The target is a SnoaL-like domain-containing protein from Candidatus Marinimicrobia.

Here is its sequence: MTPIRMARVETGVRVIIQLIECFNRHDADKMTDLFSENVTLDDFSGSTYTGRDSVVVFFSEIFQKNPEMILETEELVGYGYRCTLRWNIKQDKKSDVSHCKRGLTLFLVRGDQICEINSYAKLRLRD

And here is the nanobody we start from: DVQLVESGGGLVQPGGSLRLSCAASESISTRLASAWYRQGPGEQRELVAVIFSGGGTWYADSVKGRFTISRDNAKNMVYLLMSNLRPEDTAVYYCNRGMDTPWGQGTQVTVSS

Here is the predicted structure of the unmutated complex.
């Protein structure tokens, strides 16, 4: 495998790292360059968004409604065109009892751009 | 903006070890990942290791099992412990936090017999 091919194999992970950075900066406009024109997002509440502009608006609205929200990465794995991100999201920092939403997002990345985003959130069950 | 300064590089023989350090000019947000990149002679800069805000890590296949990224948030430091070094690890190593952080000068690692 040539050095150029090694760099391409790691490209998907690099793109998702950049997406996480934009998420935690709440910078939906910077996300634009990371999405393909026809990107699809299937969010964990069951809504589907198609196209770069629609997906950017989705993130912009989430950030506007959740100004203290952050995503913490538990694991990021990439192989070929697929990346899997295991995450938790903190939305409230007022007390130590703040709740994290945990989940998993599957990505398809082609040509340095994200083409598919499928997010799944873990149900929180209290004993 | 945060400025990152790399140090700890040097000349080592194959099989040797080095620890790279990355100092930050101001407190680094715990929300953002820290990463090490490297650029060998005539090569593109490649991602080597990442430590995420939650403590998870990622390593390129070429260094997995030999390199360890870590951080000390209290000291605003990120480290790369490199073990069992090979000639192909020869590169300038850069610390960075994604797309908006300006590249520093880096630290040269040379692995030669």
């Amino acid at each position: 495998m040539t050095p150029i091919r090694m760099a391409r194999v790691e490209t998907g992970v690099r793109v998702i790292i950049q997406l996480i950075e934009c998420f935690n900066r709440h910078d939906a406009d910077k996300m634009t360059d990371l999405f393909s024109e026809n990107v699809t997002l299937d969010d964990f509440s069951g809504s589907t968004y198609t196209g770069r502009d629609s997906v950017v608006v989705f993130f912009s609205e989430i950030f506007q409604k959740n100004p203290e929200m952050i995503l913490e990465t538990e694991e990021l794995v990439g192989y070929g065109y697929r990346c899997t991100l295991r995450w938790n999201i903190k939305q409230d920092k007022k007390s130590d009892v703040s709740h994290c939403k945990r989940g998993l997002t599957l990505f398809l990345v082609r040509g340095d751009q994200i083409c598919e985003i499928n997010s799944y959130a873990k149900l929180r069950l209290r004993d | 903006d945060v400025q990152l300064v790399e140090s700890g590089g040097g000349l080592v023989q194959p099989g040797g070890s080095l620890r790279l350090s990355c100092a930050a000019s101001e407190s680094i947000s715990t929300r953002l990942a820290s990463a090490w990149y490297r650029q060998g002679p005539g090569e593109q800069r490649e991602l080597v290791a990442v430590i995420f805000s939650g403590g998870g890590t990622w390593y390129a296949d070429s260094v997995k099992g030999r390199f360890t990224i870590s951080r000390d948030n209290a000291k605003n430091m990120v480290y790369l412990l490199m073990s069992n070094l090979r000639p192909e690890d020869t590169a300038v190593y850069y610390c960075n936090r994604g797309m908006d952080t300006p590249w520093g000068q880096g630290t040269q690692v040379t692995v030669s017999s």

The structures and binding effects we discuss are all model predictions, so experiments might tell a different story.

## Mutant 1: position 33

We begin in the nanobody's CDR1 loop with A to P at position 33, and this mutant is predicted to bind better. The alanine has no steady contact with the target, whereas the proline rests against I17 and E21 on a target helix. Elsewhere, the binder's W58 loses contact with target E10.

Proline offers a compact nonpolar ring and restricts the backbone, so it may both fill a gap and steady the loop. This mutant becomes our template, the best design so far, on which the next swap is made.

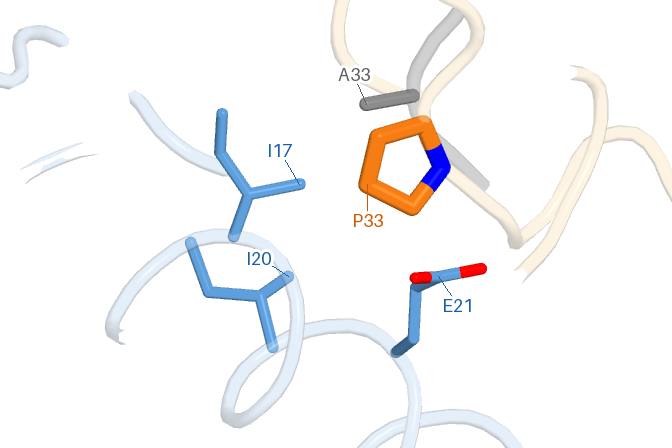
A to P at position 33, with the old side chain in gray, the new one in orange, and target residues I17, I20 and E21 in blue. Here and below, any dashes link polar atoms that lie close in one sampled model; the discussion ignores those that don't recur across predictions.

## Mutant 2: position 32

Next door, L to V at position 32 is predicted to strengthen binding. The leucine lies against target E21 and R25, while the shorter valine keeps only E21 in this model. The binder's P33, however, now reaches target I20 as well. A smaller neighbor may let the proline settle closer to the helix. We carry V32 forward with P33.

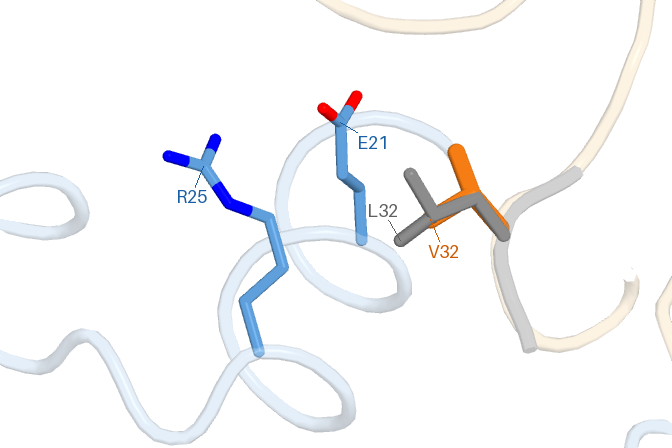
L to V at position 32, beside target E21 and R25.

## Mutant 3: position 31

R to L at position 31 is predicted to leave binding about the same. The arginine touches target I70 and K93, which puts two positive charges close together. Leucine removes that pairing, keeps the I70 contact and the backbone hydrogen bond to target N24, and also leans on N24.

You might expect relief of charge repulsion to help, but it brings no evident net gain here. The template keeps R31.

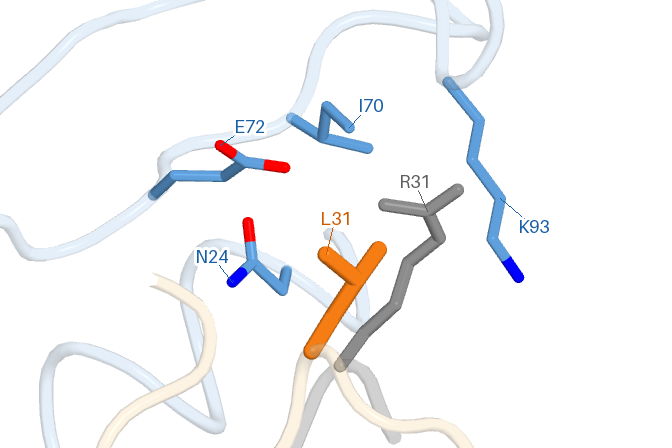
R to L at position 31, with target N24, I70, E72 and K93.

## Mutant 4: position 53

Over in CDR2, S to A at position 53 is predicted to stabilize the complex greatly. Serine and alanine both merely graze target N24, L71, E72 and T73, and the one added contact is between the binder's W58 and target L76.

The contacts hardly explain so large an effect. Perhaps the serine hydroxyl is partly shielded from water without a good hydrogen-bond partner, a cost that alanine would avoid. A53 joins P33 and V32 in the template.

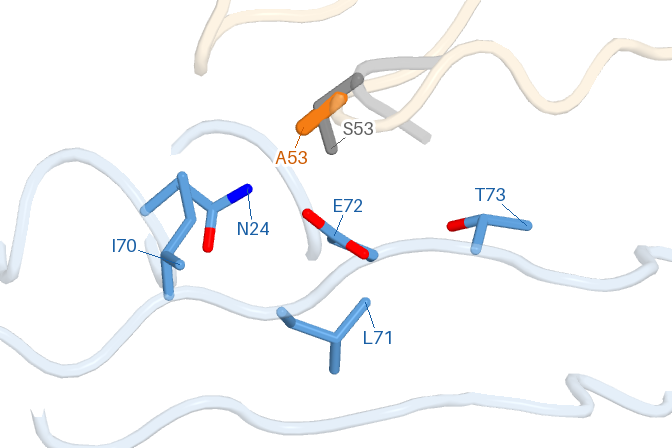
S to A at position 53, near target N24 and the stretch from I70 to T73.

## Mutant 5: position 56

G to A at position 56 is predicted to be tolerated, with no real change in binding. The glycine only brushes target T73, while the new methyl group meets target E74. Meanwhile, the binder's W58 loses target L76, and its framework residue L47 gives up packing and a backbone hydrogen bond with target E10, touching target V13 instead. Gains and losses may cancel, and we keep G56.

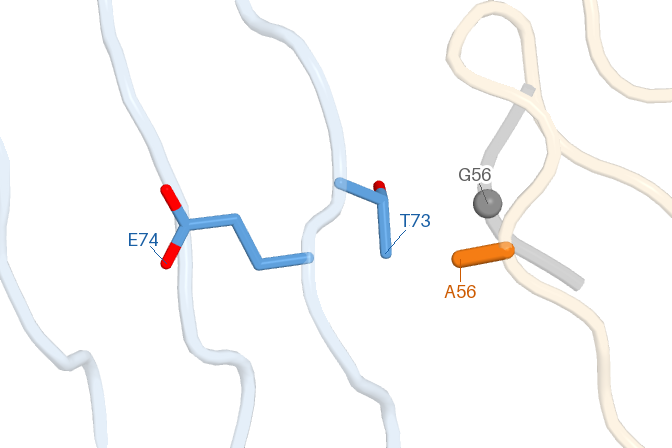
G to A at position 56, next to target T73 and E74.

## Mutant 6: position 33

Back in CDR1, P to L at position 33 is predicted to weaken binding sharply. Where proline touches target I17, I20 and E21, leucine holds only I17. The binder's V32 also loses target E21 and R25, both of which it reaches in the current template, and its Y37 loses target R14. A new hydrogen bond forms from binder R31 to the backbone of target M69.

Being hydrophobic is apparently not enough here, and proline's compact shape or rigidity seems to matter. P33 stays.

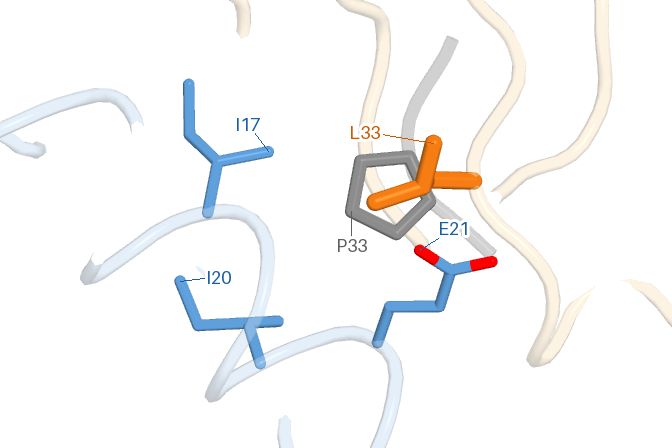
P to L at position 33, facing target I17, I20 and E21.

## Mutant 7: position 52

With F to Q at position 52, the nanobody is predicted to bind far worse. The phenylalanine spans I17 and I20 on the target's helix and T73 and L76 on its strand, a largely nonpolar patch that suits an aromatic ring.

The mutant cannot be placed reliably on the target, so we have no new contacts to inspect. Presumably a flexible polar amide is a poor cover for that patch. We keep F52.

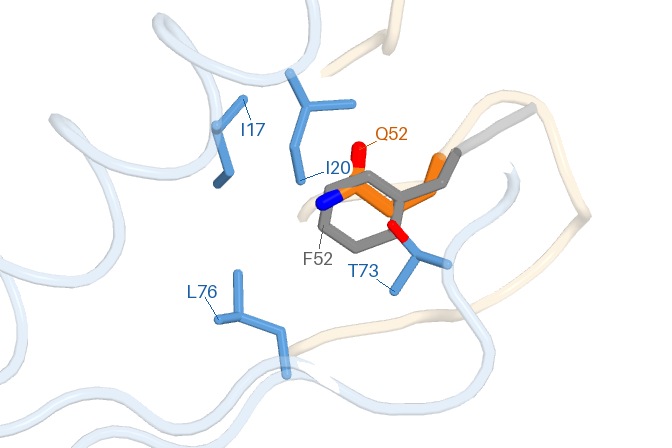
F to Q at position 52, with target I17, I20, T73 and L76.

## Mutant 8: position 98

Now to CDR3, where G to R at position 98 is computed to be unfavorable. The glycine makes only glancing contact with target E21 and R25. An arginine could in principle pair with the glutamate, but the model puts its charge near R25. The binder's Y37 also loses target R14, and its M99 loses target C22.

Repulsion and added bulk are both plausible causes. The template retains G98.

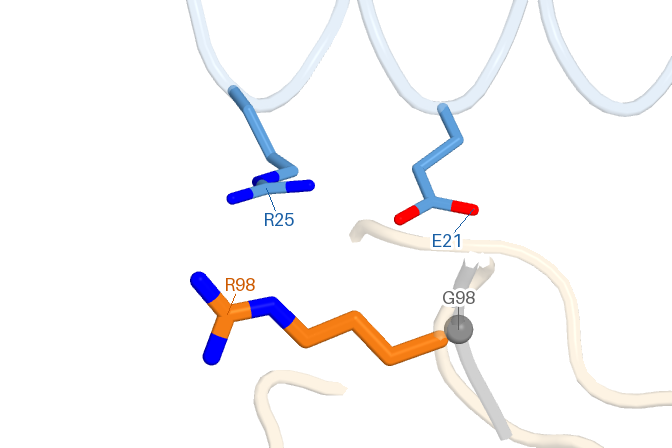
G to R at position 98, alongside target E21 and R25.

## Mutant 9: position 52

F to R at position 52 is predicted to be severely damaging. As with glutamine, no trustworthy arrangement of the complex emerges. Arginine is long and has a flat end, but that end is charged, and it is probably costly to bury where phenylalanine covers target I17, I20, T73 and L76. Both replacements point to a need for nonpolar surface here, and F52 remains.

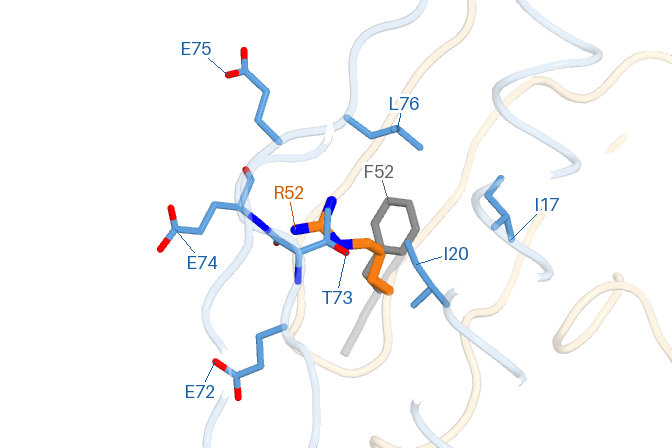
R in place of F at position 52, with the mutant overlaid on the template's pose beside target I17, I20 and E72 through L76.

## Mutant 10: position 99

M to S at position 99 is predicted to make little difference to binding. Methionine stretches across target Q18, E21, C22 and K30. Serine gives up that packing, but keeps the backbone hydrogen bond to E21 and adds another through its hydroxyl. The binder's Y37 and W58 lose target R14 and L76, respectively.

The new polar interaction may offset the lost packing, or the backbone may be what counts most. We stay with M99.

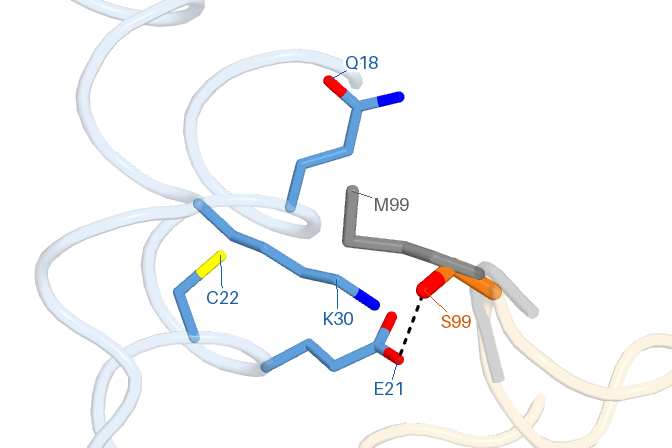
M to S at position 99, among target Q18, E21, C22 and K30.

## Mutant 11: position 56

G to N at position 56 is computed to be roughly neutral. Unlike glycine, which scarcely reaches target T73, asparagine hydrogen-bonds to that residue's backbone and lies against target E74. Just as with alanine, though, the binder's L47 trades target E10 for V13, and its W58 loses target L76. A local gain again seems to be paid for elsewhere, and the template is unchanged.

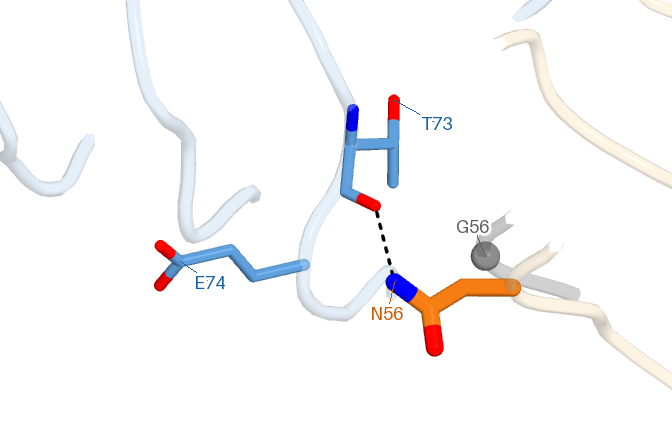
G to N at position 56, shown with target T73 and E74.

## Mutant 12: position 54

G to H at position 54 is predicted to destabilize the complex strongly. Glycine just skims target E72, while histidine presses against E72 and T73 and hydrogen-bonds to the T73 backbone. But the nanobody shifts on the target, its L47 losing both interactions with target E10 and its W58 losing target L76.

Extra contacts at one residue can come at the expense of the overall fit. The loop may depend on glycine's backbone freedom, and we keep G54.

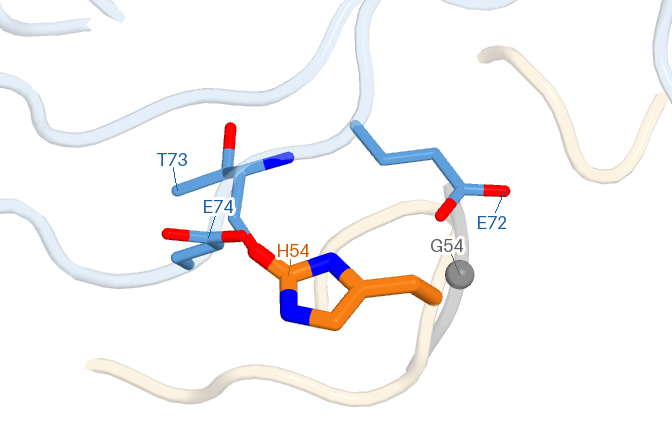
G to H at position 54, by target E72, T73 and E74.

## Mutant 13: position 54

At the same site, G to I at position 54 gives a mutant that is predicted to bind worse. In place of glycine's faint touch on target E72, isoleucine contacts target I70 and E72, and the backbones of binder positions 54 and 56 both hydrogen-bond with that of target T73. In CDR1, R31 rearranges its hydrogen bonding with target N24 and packs against it, while V32 loses target R25.

The added contacts again bring no benefit, possibly because replacing glycine strains the loop. G54 stays.

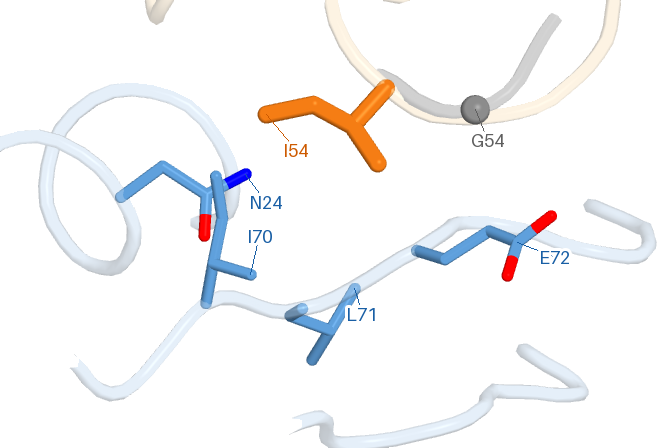
G to I at position 54, with target N24, I70, L71 and E72.

## Mutant 14: position 99

M to F at position 99 is predicted to be tolerated, leaving binding about level with the template. The ring keeps methionine's contacts with target E21, C22 and K30, and exchanges Q18 for R25. The backbone hydrogen bond to E21 persists.

Serine, methionine and phenylalanine all share that bond and fare alike, which suggests that side-chain identity matters little here. The template keeps M99.

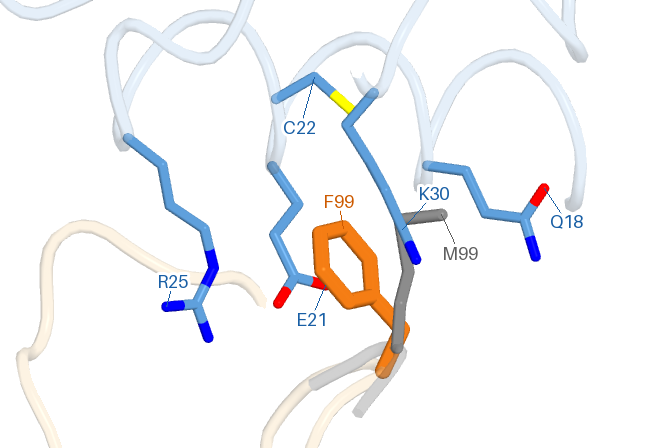
M to F at position 99, near target Q18, E21, C22, R25 and K30.

## Mutant 15: position 54

G to A at position 54 is computed to be highly unfavorable. Glycine grazes target E72, and alanine does no more than graze T73. Farther away, the binder's V32 loses target R25, and its L47 leaves target E10 for V13.

A lone methyl group costs more than isoleucine does, so size alone cannot be the explanation. More likely, the loop needs a backbone conformation that glycine adopts most easily. We retain G54.

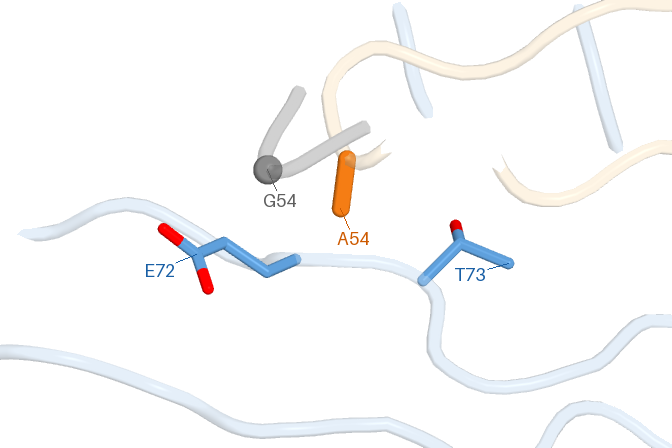
G to A at position 54, beside target E72 and T73.

## Mutant 16: position 100

In CDR3, D to L at position 100 is predicted to weaken binding greatly. The aspartate forms a salt bridge with target K30, which an uncharged leucine cannot do. The model finds no dependable placement for this mutant, so we can only infer that the charge pair helps anchor the loop. D100 remains in the template.

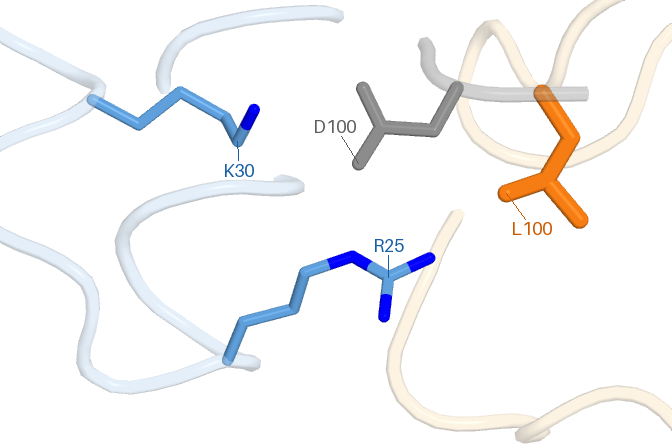
D to L at position 100, with the mutant superimposed on the template's pose near target R25 and K30.

## Mutant 17: position 33

With P to F at position 33, the nanobody is predicted to bind much worse. Phenylalanine keeps proline's contacts with target I17 and E21 but misses I20, and the binder moves on the target. Its V32 loses target R25, its Y37 loses target R14, and its R31 changes how it hydrogen-bonds to target N24. A new salt bridge from binder D100 to target R25 is not enough to compensate.

As with leucine, a larger side chain seems unable to reproduce proline's close fit. We keep P33.

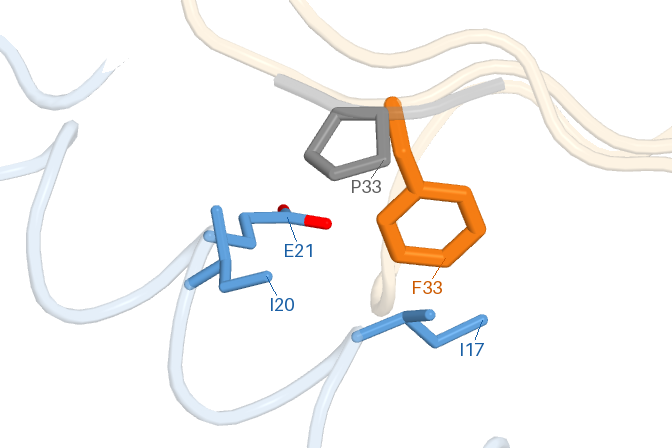
P to F at position 33, opposite target I17, I20 and E21.

## What this target wants

The best design overall is mutant 4, which combines A to P at position 33, L to V at position 32 and S to A at position 53. It is predicted to bind far better than the starting nanobody, and its interface is modelled with confidence.

Here is its sequence: DVQLVESGGGLVQPGGSLRLSCAASESISTRVPSAWYRQGPGEQRELVAVIFAGGGTWYADSVKGRFTISRDNAKNMVYLLMSNLRPEDTAVYYCNRGMDTPWGQGTQVTVSS

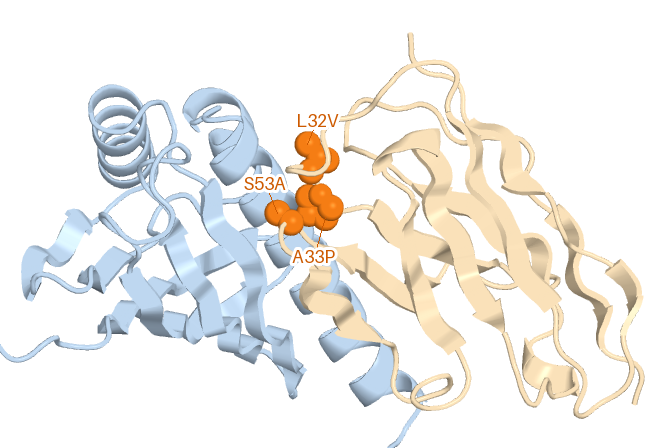
The whole final complex, with the target in pale blue, the binder in pale orange, and the side chains that differ from the start as orange spheres.

The predictions favor a closely fitting nonpolar surface over target I17, I20 and L76. The binder supplies it with a compact proline at 33 and an aromatic ring at 52, supported by V50 on target I17 and W58 on target V13 and L76. Nearby, the models prefer valine to leucine at 32 and alanine to serine at 53.

Around that core, they favor an aspartate at binder position 100 to pair with target K30. The backbones of binder R31, L47 and M99 hydrogen-bond to target N24, E10 and E21, respectively, and binder Y37 rests on target R14. Binder positions 31, 56 and 99 accept the swaps tried, without predicted gain.

What the predictions advise against in the binder is a bulky residue at 33, a polar or charged one at 52, arginine at 98, loss of the acid at 100, and replacing the glycine at 54, even when the replacement makes more contacts.